The target is DOPA 4,5-dioxygenase from Dimargaritaceae.

Target sequence: MASATIFPSPIAAYDIHVYFDHTNVDQTQIAQQFHAHIAKTFPNLRLFGLCRGPVGPHVTGMFQGIIGTPEEFGAVVPWLTLNRRGLSILLHPHTGDDVADHSIYAIWIGDQMPINLDVLRRLRH

Starting minibinder sequence: MDEKLKKILEELLEMDPETGFEGFQEVHEIYNENGKLSESIKEIFSEYFVKFDRRYVESKFQQ

All structures and changes in binding described here are computed predictions, not laboratory measurements.

## Variant 1: F21I/S46F/E47F

Introducing F21I/S46F/E47F into the binder is predicted to destabilize the complex. In the starting design, F21 on helix 2 rests against target F48. On helix 3, S46 hydrogen bonds to the backbone of target G56, and E47 lies against target L123. The variant cannot be placed reliably, so its contacts are unknown. One possible cause is that phenylalanine at position 46 lacks serine's hydroxyl and needs much more room.

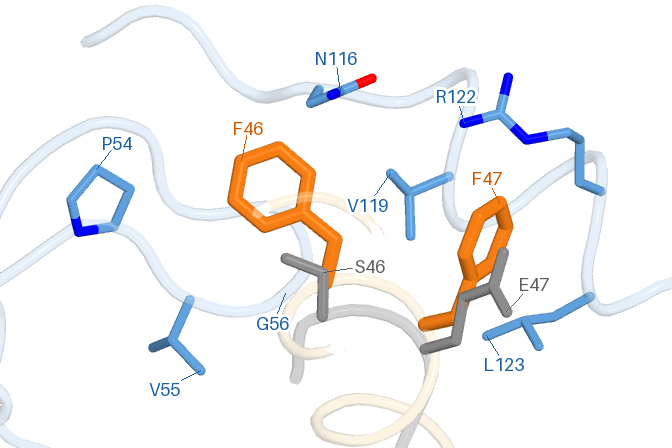
S46F and E47F near target V55, G56, R122 and L123, with old side chains in gray, new ones in orange and target residues in blue. Throughout, dashed lines are the polar contacts of just the one model drawn; the discussion ignores those that don't recur across predictions.

## Variant 2: I8K/V57P

Predicted binding is weaker with I8K/V57P. Binder I8, on helix 1, makes no lasting contact with the target, while V57 on helix 3 touches target H94. No dependable binding geometry emerges for the variant. Proline tends to break helices, and lysine puts a charge in place of a hydrophobic side chain, so either may disturb the binder's own fold.

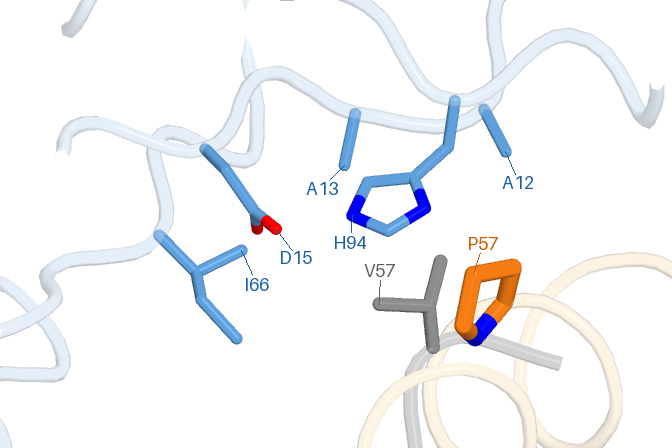
V57P near target D15, I66 and H94, with the variant overlaid on the parent's pose.

## Variant 3: E22I/N32D/E47A

E22I/N32D/E47A is predicted to destabilize the complex greatly. In the parent sequence, E22 on helix 2 forms a salt bridge with target R46, N32 only grazes target R52, and E47 leans on target L123. The variant's position on the target is uncertain, and the loss cannot be traced to any one substitution.

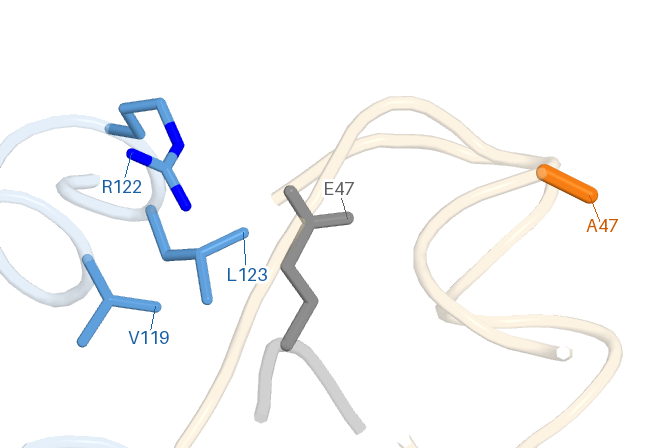
E47A beside target V119, R122 and L123, with the variant superimposed on the parent's pose.

## Variant 4: E22L/H28F

With E22L/H28F, both on helix 2, predicted binding is much stronger, and this becomes the parent sequence. Binder L22 trades the salt bridge to target R46 for packing against target F48. Where H28 only brushed a target loop, F28 settles onto that loop's G53 and V55. Binder E29 and N32 also gain hydrogen bonds to the backbone of target R52, and binder V50 reaches target V119. This surface seems to suit hydrophobic side chains, though the two contributions cannot be separated.

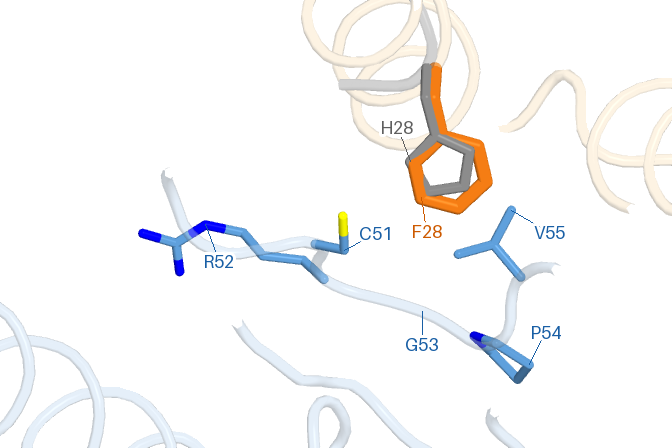
H28F beside the target stretch from C51 to V55.

## Variant 5: Q25M/V50W

Q25M/V50W makes predicted binding much weaker. On helix 2, M25 touches target F48 as glutamine did. On helix 3, W50 keeps valine's contacts with target L120 and L123 and adds a hydrogen bond to target D98, but loses target V119. Binder R54 also lets go of target L123, and binder F61 of target A12. Tryptophan may be bulky enough to shift the helix, costing more than its hydrogen bond returns.

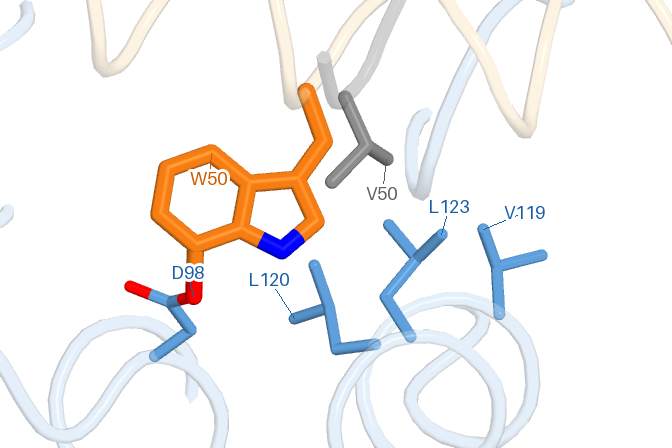
V50W among target D98, V119, L120 and L123.

## Variant 6: D53K/F61Y

D53K/F61Y is predicted to stabilize the complex substantially, and both substitutions carry forward. Binder D53, on helix 3, held a negative charge close to target D15. K53 forms a salt bridge there and retains the hydrogen bond to target Q64. In the binder's terminal loop, Y61 covers target A12, A13, I66 and G68 as phenylalanine did. Nearby, binder Q25 moves from target F48 toward G49 and C51. Turning repulsion into attraction is the likeliest source of the gain, although D53K is not tested alone.

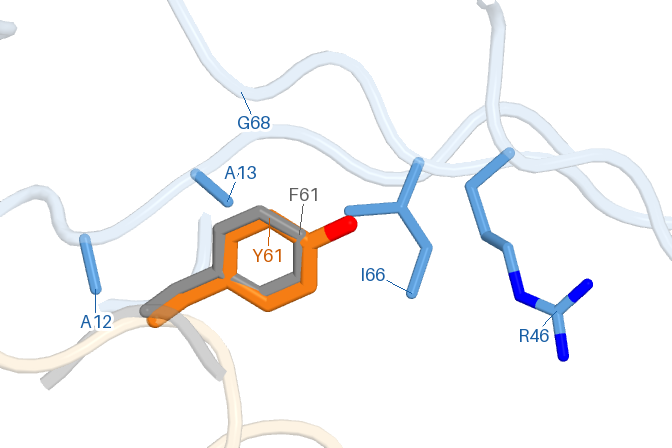
F61Y with target A12, A13, R46, I66 and G68.

## Variant 7: Q25L/N32V/F49Y

Predicted binding is stronger with Q25L/N32V/F49Y, which becomes the parent sequence. On helix 2, Q25 and N32 had hydrogen bonded to the target backbone, whereas L25 packs against target F48 and V32 against target R52. On helix 3, Y49 keeps the ring's contacts with target V55 through H58 and M62, and adds hydrogen bonds to target H58 and Q64. Binder F28 also picks up target C51, and binder E29 forms a salt bridge with target R52. Any of these changes could contribute.

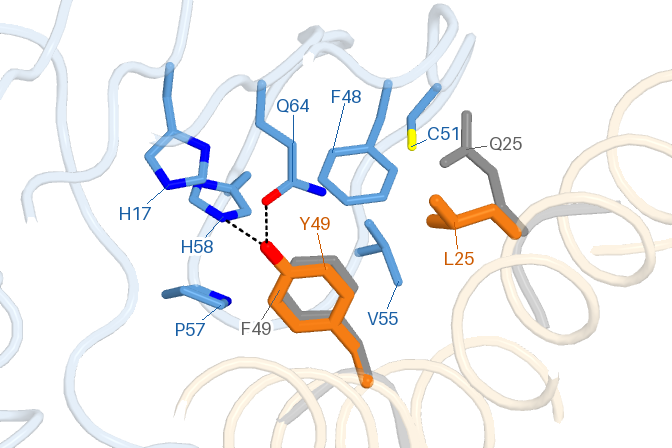
F49Y and Q25L with target F48, C51, V55, H58 and Q64.

## Variant 8: F28L/E47Y/Q63R

A large destabilization of the complex is predicted for F28L/E47Y/Q63R. Binder L28 fails to hold the ring's contacts with target C51, G53 and V55. Y47 loses glutamate's salt bridge to target R122 and its packing against target L123. At the binder's C terminus, Q63 hydrogen bonded to the backbone of target F7 and I11, but R63 merely skims target A12. All three sites lose contact, so the cost may be shared.

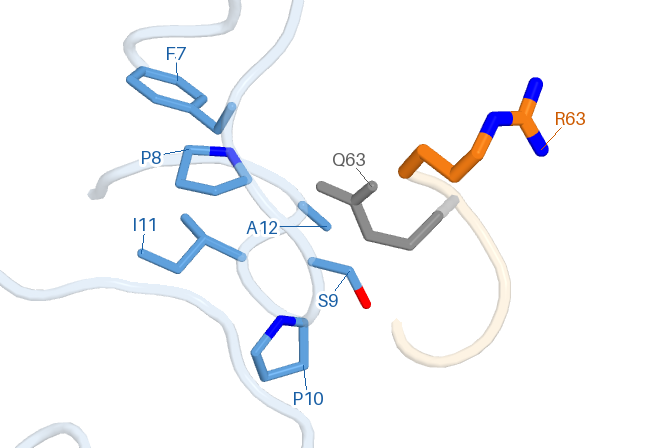
Q63R alongside target residues F7 to A12.

## Variant 9: F28E/S46T

F28E/S46T weakens predicted binding. Binder E28 makes only glancing contact with target P54 and V55. T46 preserves serine's hydrogen bond to the backbone of target G56 and touches target V119, which binder V50 no longer reaches. The backbone bonds made by binder Q63 also disappear. Since threonine retains serine's role, the more plausible problem is a charged side chain replacing the ring against a largely nonpolar patch.

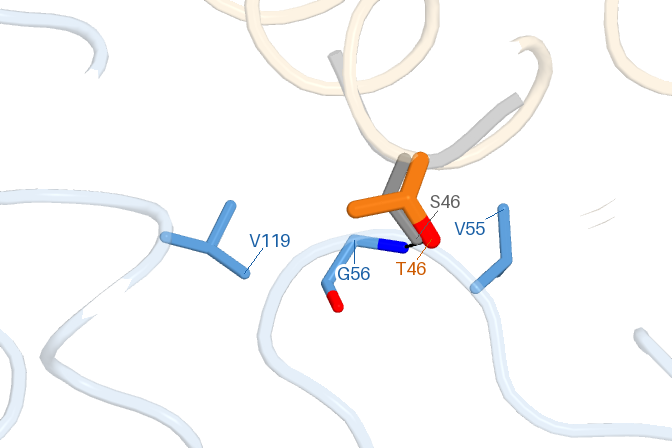
S46T near target V55, G56 and V119.

## Variant 10: L22M/F45P

The pair L22M/F45P is predicted to destabilize the complex. Binder M22 meets target F48 as leucine did, and position 45 scarcely touches target V55 before or after, so the local contacts do not explain the result. Farther away, binder Q63 loses its hold on target F7 and I11. Proline cannot donate a backbone hydrogen bond and may distort helix 3, which carries much of the interface.

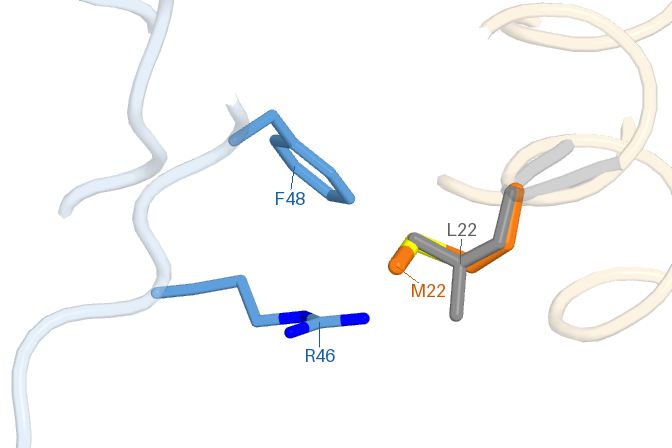
L22M next to target R46 and F48.

## Variant 11: Y56F/V57I

Predicted binding is essentially unchanged by Y56F/V57I on helix 3, and the parent sequence is retained. Binder F56 loses tyrosine's hydrogen bond to target R46 but stays against target F48 and I66, while I57 meets target H94 as valine did. Binder Y61 slips off target G68, and binder Q63 loses its backbone bonds. This suggests that the lost hydrogen bonds are dispensable when most of the packing survives.

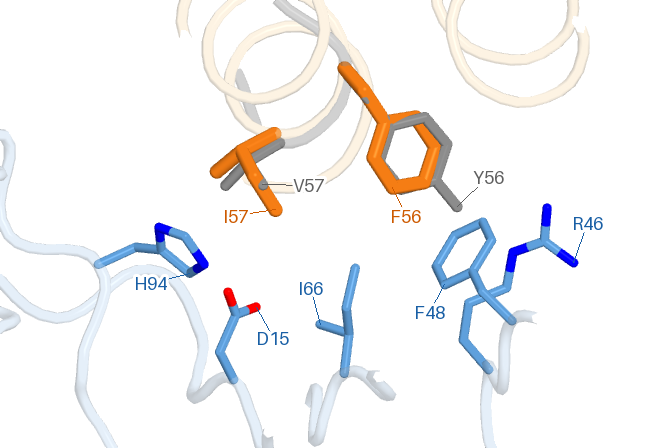
Y56F and V57I with target R46, F48, I66 and H94.

## Variant 12: F28N/V57H

With F28N/V57H, predicted binding is weaker. Binder N28 keeps only a faint contact with target V55 in place of phenylalanine's broad packing. H57 remains against target H94, gains hydrogen bonds to it and to target D15, and reaches target I66. These additions may fail to make up for the missing ring, or burying a polar histidine may carry its own cost.

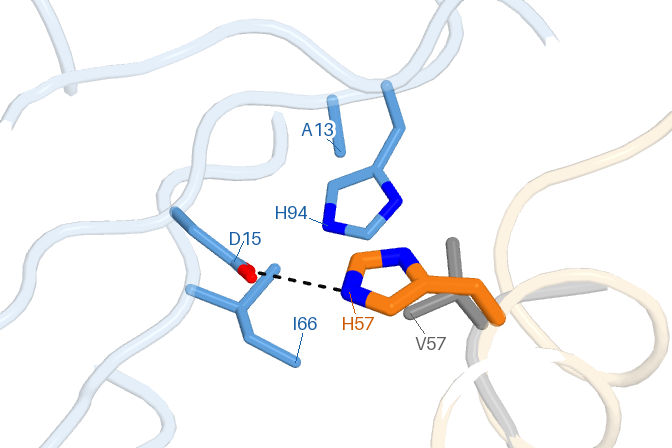
V57H among target A13, D15, I66 and H94.

## Variant 13: L25F/Y49S

L25F/Y49S is predicted to destabilize the complex severely. In the parent sequence, L25 contacts target F48, and Y49 lies across target V55 through H58 and M62. The variant has no trustworthy docked arrangement. Serine is far too small to fill tyrosine's space, which is a likely cause, though crowding by binder F25 cannot be excluded.

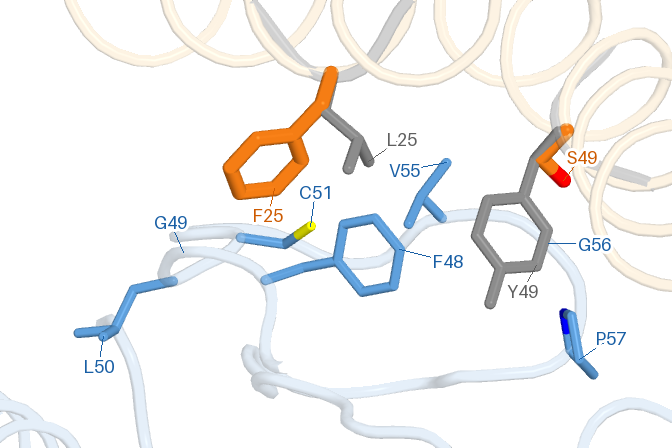
Y49S and L25F near target F48, C51, V55 and P57, with the variant overlaid on the parent's pose.

## Variant 14: Y49F/V50I

Y49F/V50I leaves predicted binding about the same and is not carried forward. Binder F49 gives up the hydrogen bonds to target H58 and Q64 but packs against both and keeps the ring's other contacts. I50 covers target V119, L120 and L123 just as valine did. The ring at position 49 appears to matter more than its hydroxyl, unless isoleucine is offsetting a loss.

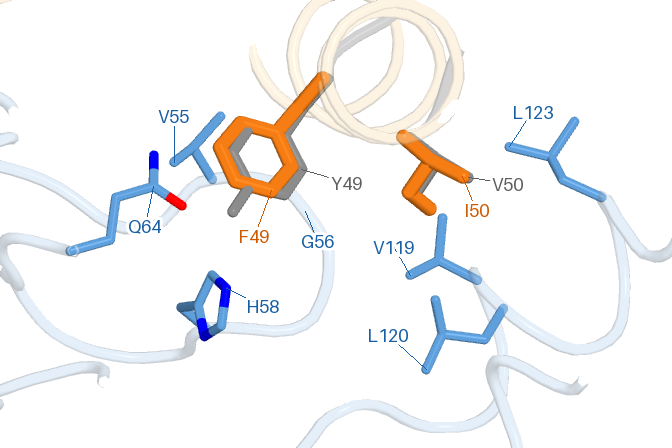
Y49F and V50I with target H58, Q64, V119, L120 and L123.

## Variant 15: F24Q/Y61H

Predicted binding is far weaker for F24Q/Y61H. On helix 2, Q24 loses phenylalanine's contact with target V55. Binder H61 stays on target A12 and A13 and hydrogen bonds to the A12 backbone, but no longer reaches target I66 or G68. Binder Q63 also detaches from target F7 and I11. Both substitutions replace a large aromatic side chain with a more polar one, so lost hydrophobic packing is a reasonable explanation.

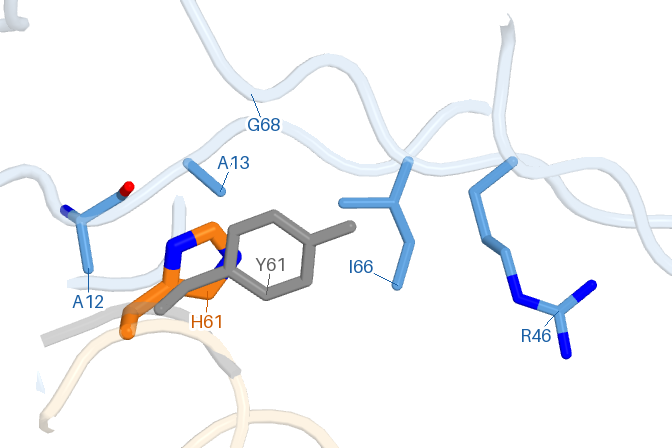
Y61H near target A12, A13, I66 and G68.

## Variant 16: E29Y/Y56W

E29Y/Y56W is predicted to destabilize the complex sharply. In the parent sequence, E29 engages target C51 and R52, while Y56 sits against target F48 and I66 and hydrogen bonds to target R46. The variant's placement is too uncertain to show new contacts. Either larger side chain might be difficult to accommodate.

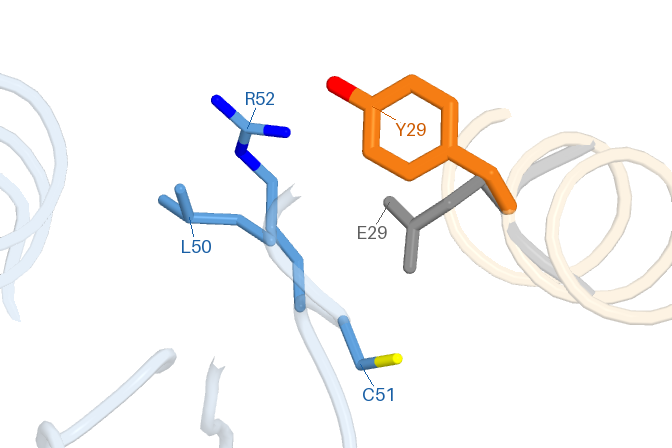
E29Y beside target L50, C51 and R52, with the variant superimposed on the parent's pose.

## Variant 17: E29R/V32A

E29R/V32A has no clear effect on predicted binding, so the parent sequence stays. Binder R29 loses all of glutamate's steady contacts, including the salt bridge to target R52, while A32 still touches that arginine. Binder Q63 drops its bond to target F7. The salt bridge seems to contribute little, as is common for charge pairs that water can reach.

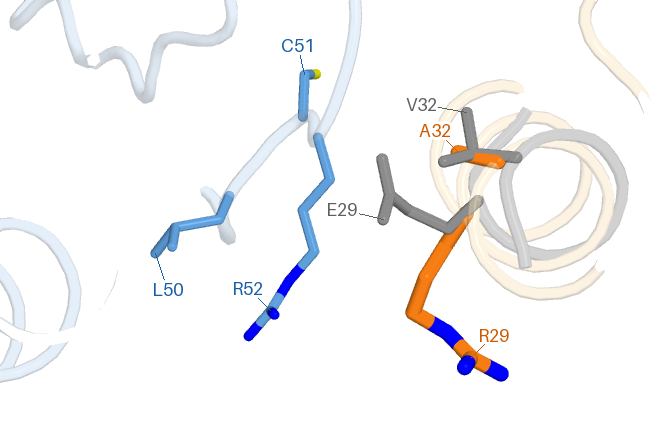
E29R and V32A near target L50, C51 and R52.

## Variant 18: E47H/Y49W

Predicted binding is weaker after E47H/Y49W. Binder H47 stays against target L123 but loses the salt bridge to target R122. W49 still covers target V55 through H58, yet lacks tyrosine's hydrogen bonds and its contact with target M62. Binder V50 also leaves target V119, and binder Q63 loses its backbone bonds. A poorer fit of the larger ring, the missing charge pair, or both could be responsible.

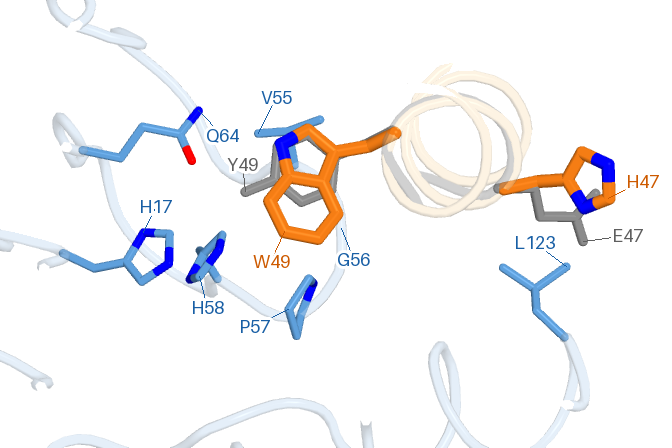
Y49W and E47H with target V55, P57, H58, Q64 and L123.

## What the predictions favor

The best design is variant 7, which carries E22L/Q25L/H28F/N32V/F49Y/D53K/F61Y relative to the start. Its predicted binding is much stronger than the starting design's, and its interface is modelled with confidence.

Final sequence: MDEKLKKILEELLEMDPETGFLGFLEVFEIYVENGKLSESIKEIFSEYYVKFKRRYVESKYQQ

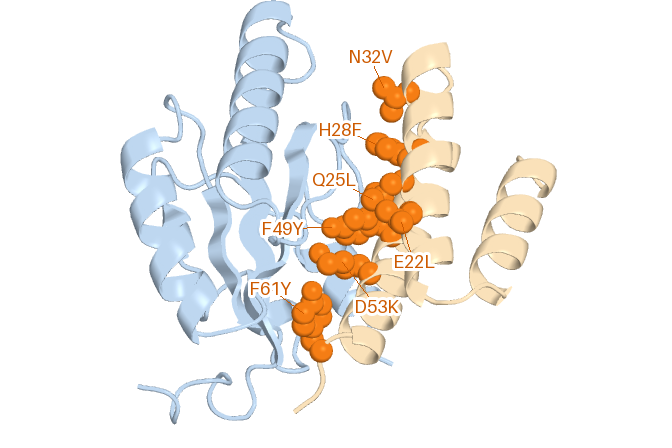
The whole final complex, with the target in pale blue, the binder in pale orange and side chains that differ from the start as orange spheres.

Every variant combines substitutions, so preferences at single positions are inferred. On binder helix 2, the predictions favor a hydrophobic face: F21, L22 and L25 around target F48, with F24 and F28 against target V55. Every variant that replaces F28 has weaker predicted binding.

On binder helix 3, they favor a small hydroxyl side chain at 46 for the backbone of target G56, tyrosine or phenylalanine at 49, and valine or isoleucine at 50 against target V119, L120 and L123. Lysine at 53 complements target D15, and glutamate at 47 pairs with target R122. Tyrosine or phenylalanine suits position 56, and valine or isoleucine suits 57. In the terminal loop, tyrosine at 61 spans target A12, A13 and I66.

The predictions argue against proline in helix 3, a negative charge facing target D15, tryptophan at binder positions 49, 50 or 56, and smaller or more polar replacements for the interface rings. Well-fitted packing appears to matter more than extra polar contacts, since the hydroxyls of binder Y49 and Y56 and the salt bridge from binder E29 can each be lost with little predicted change.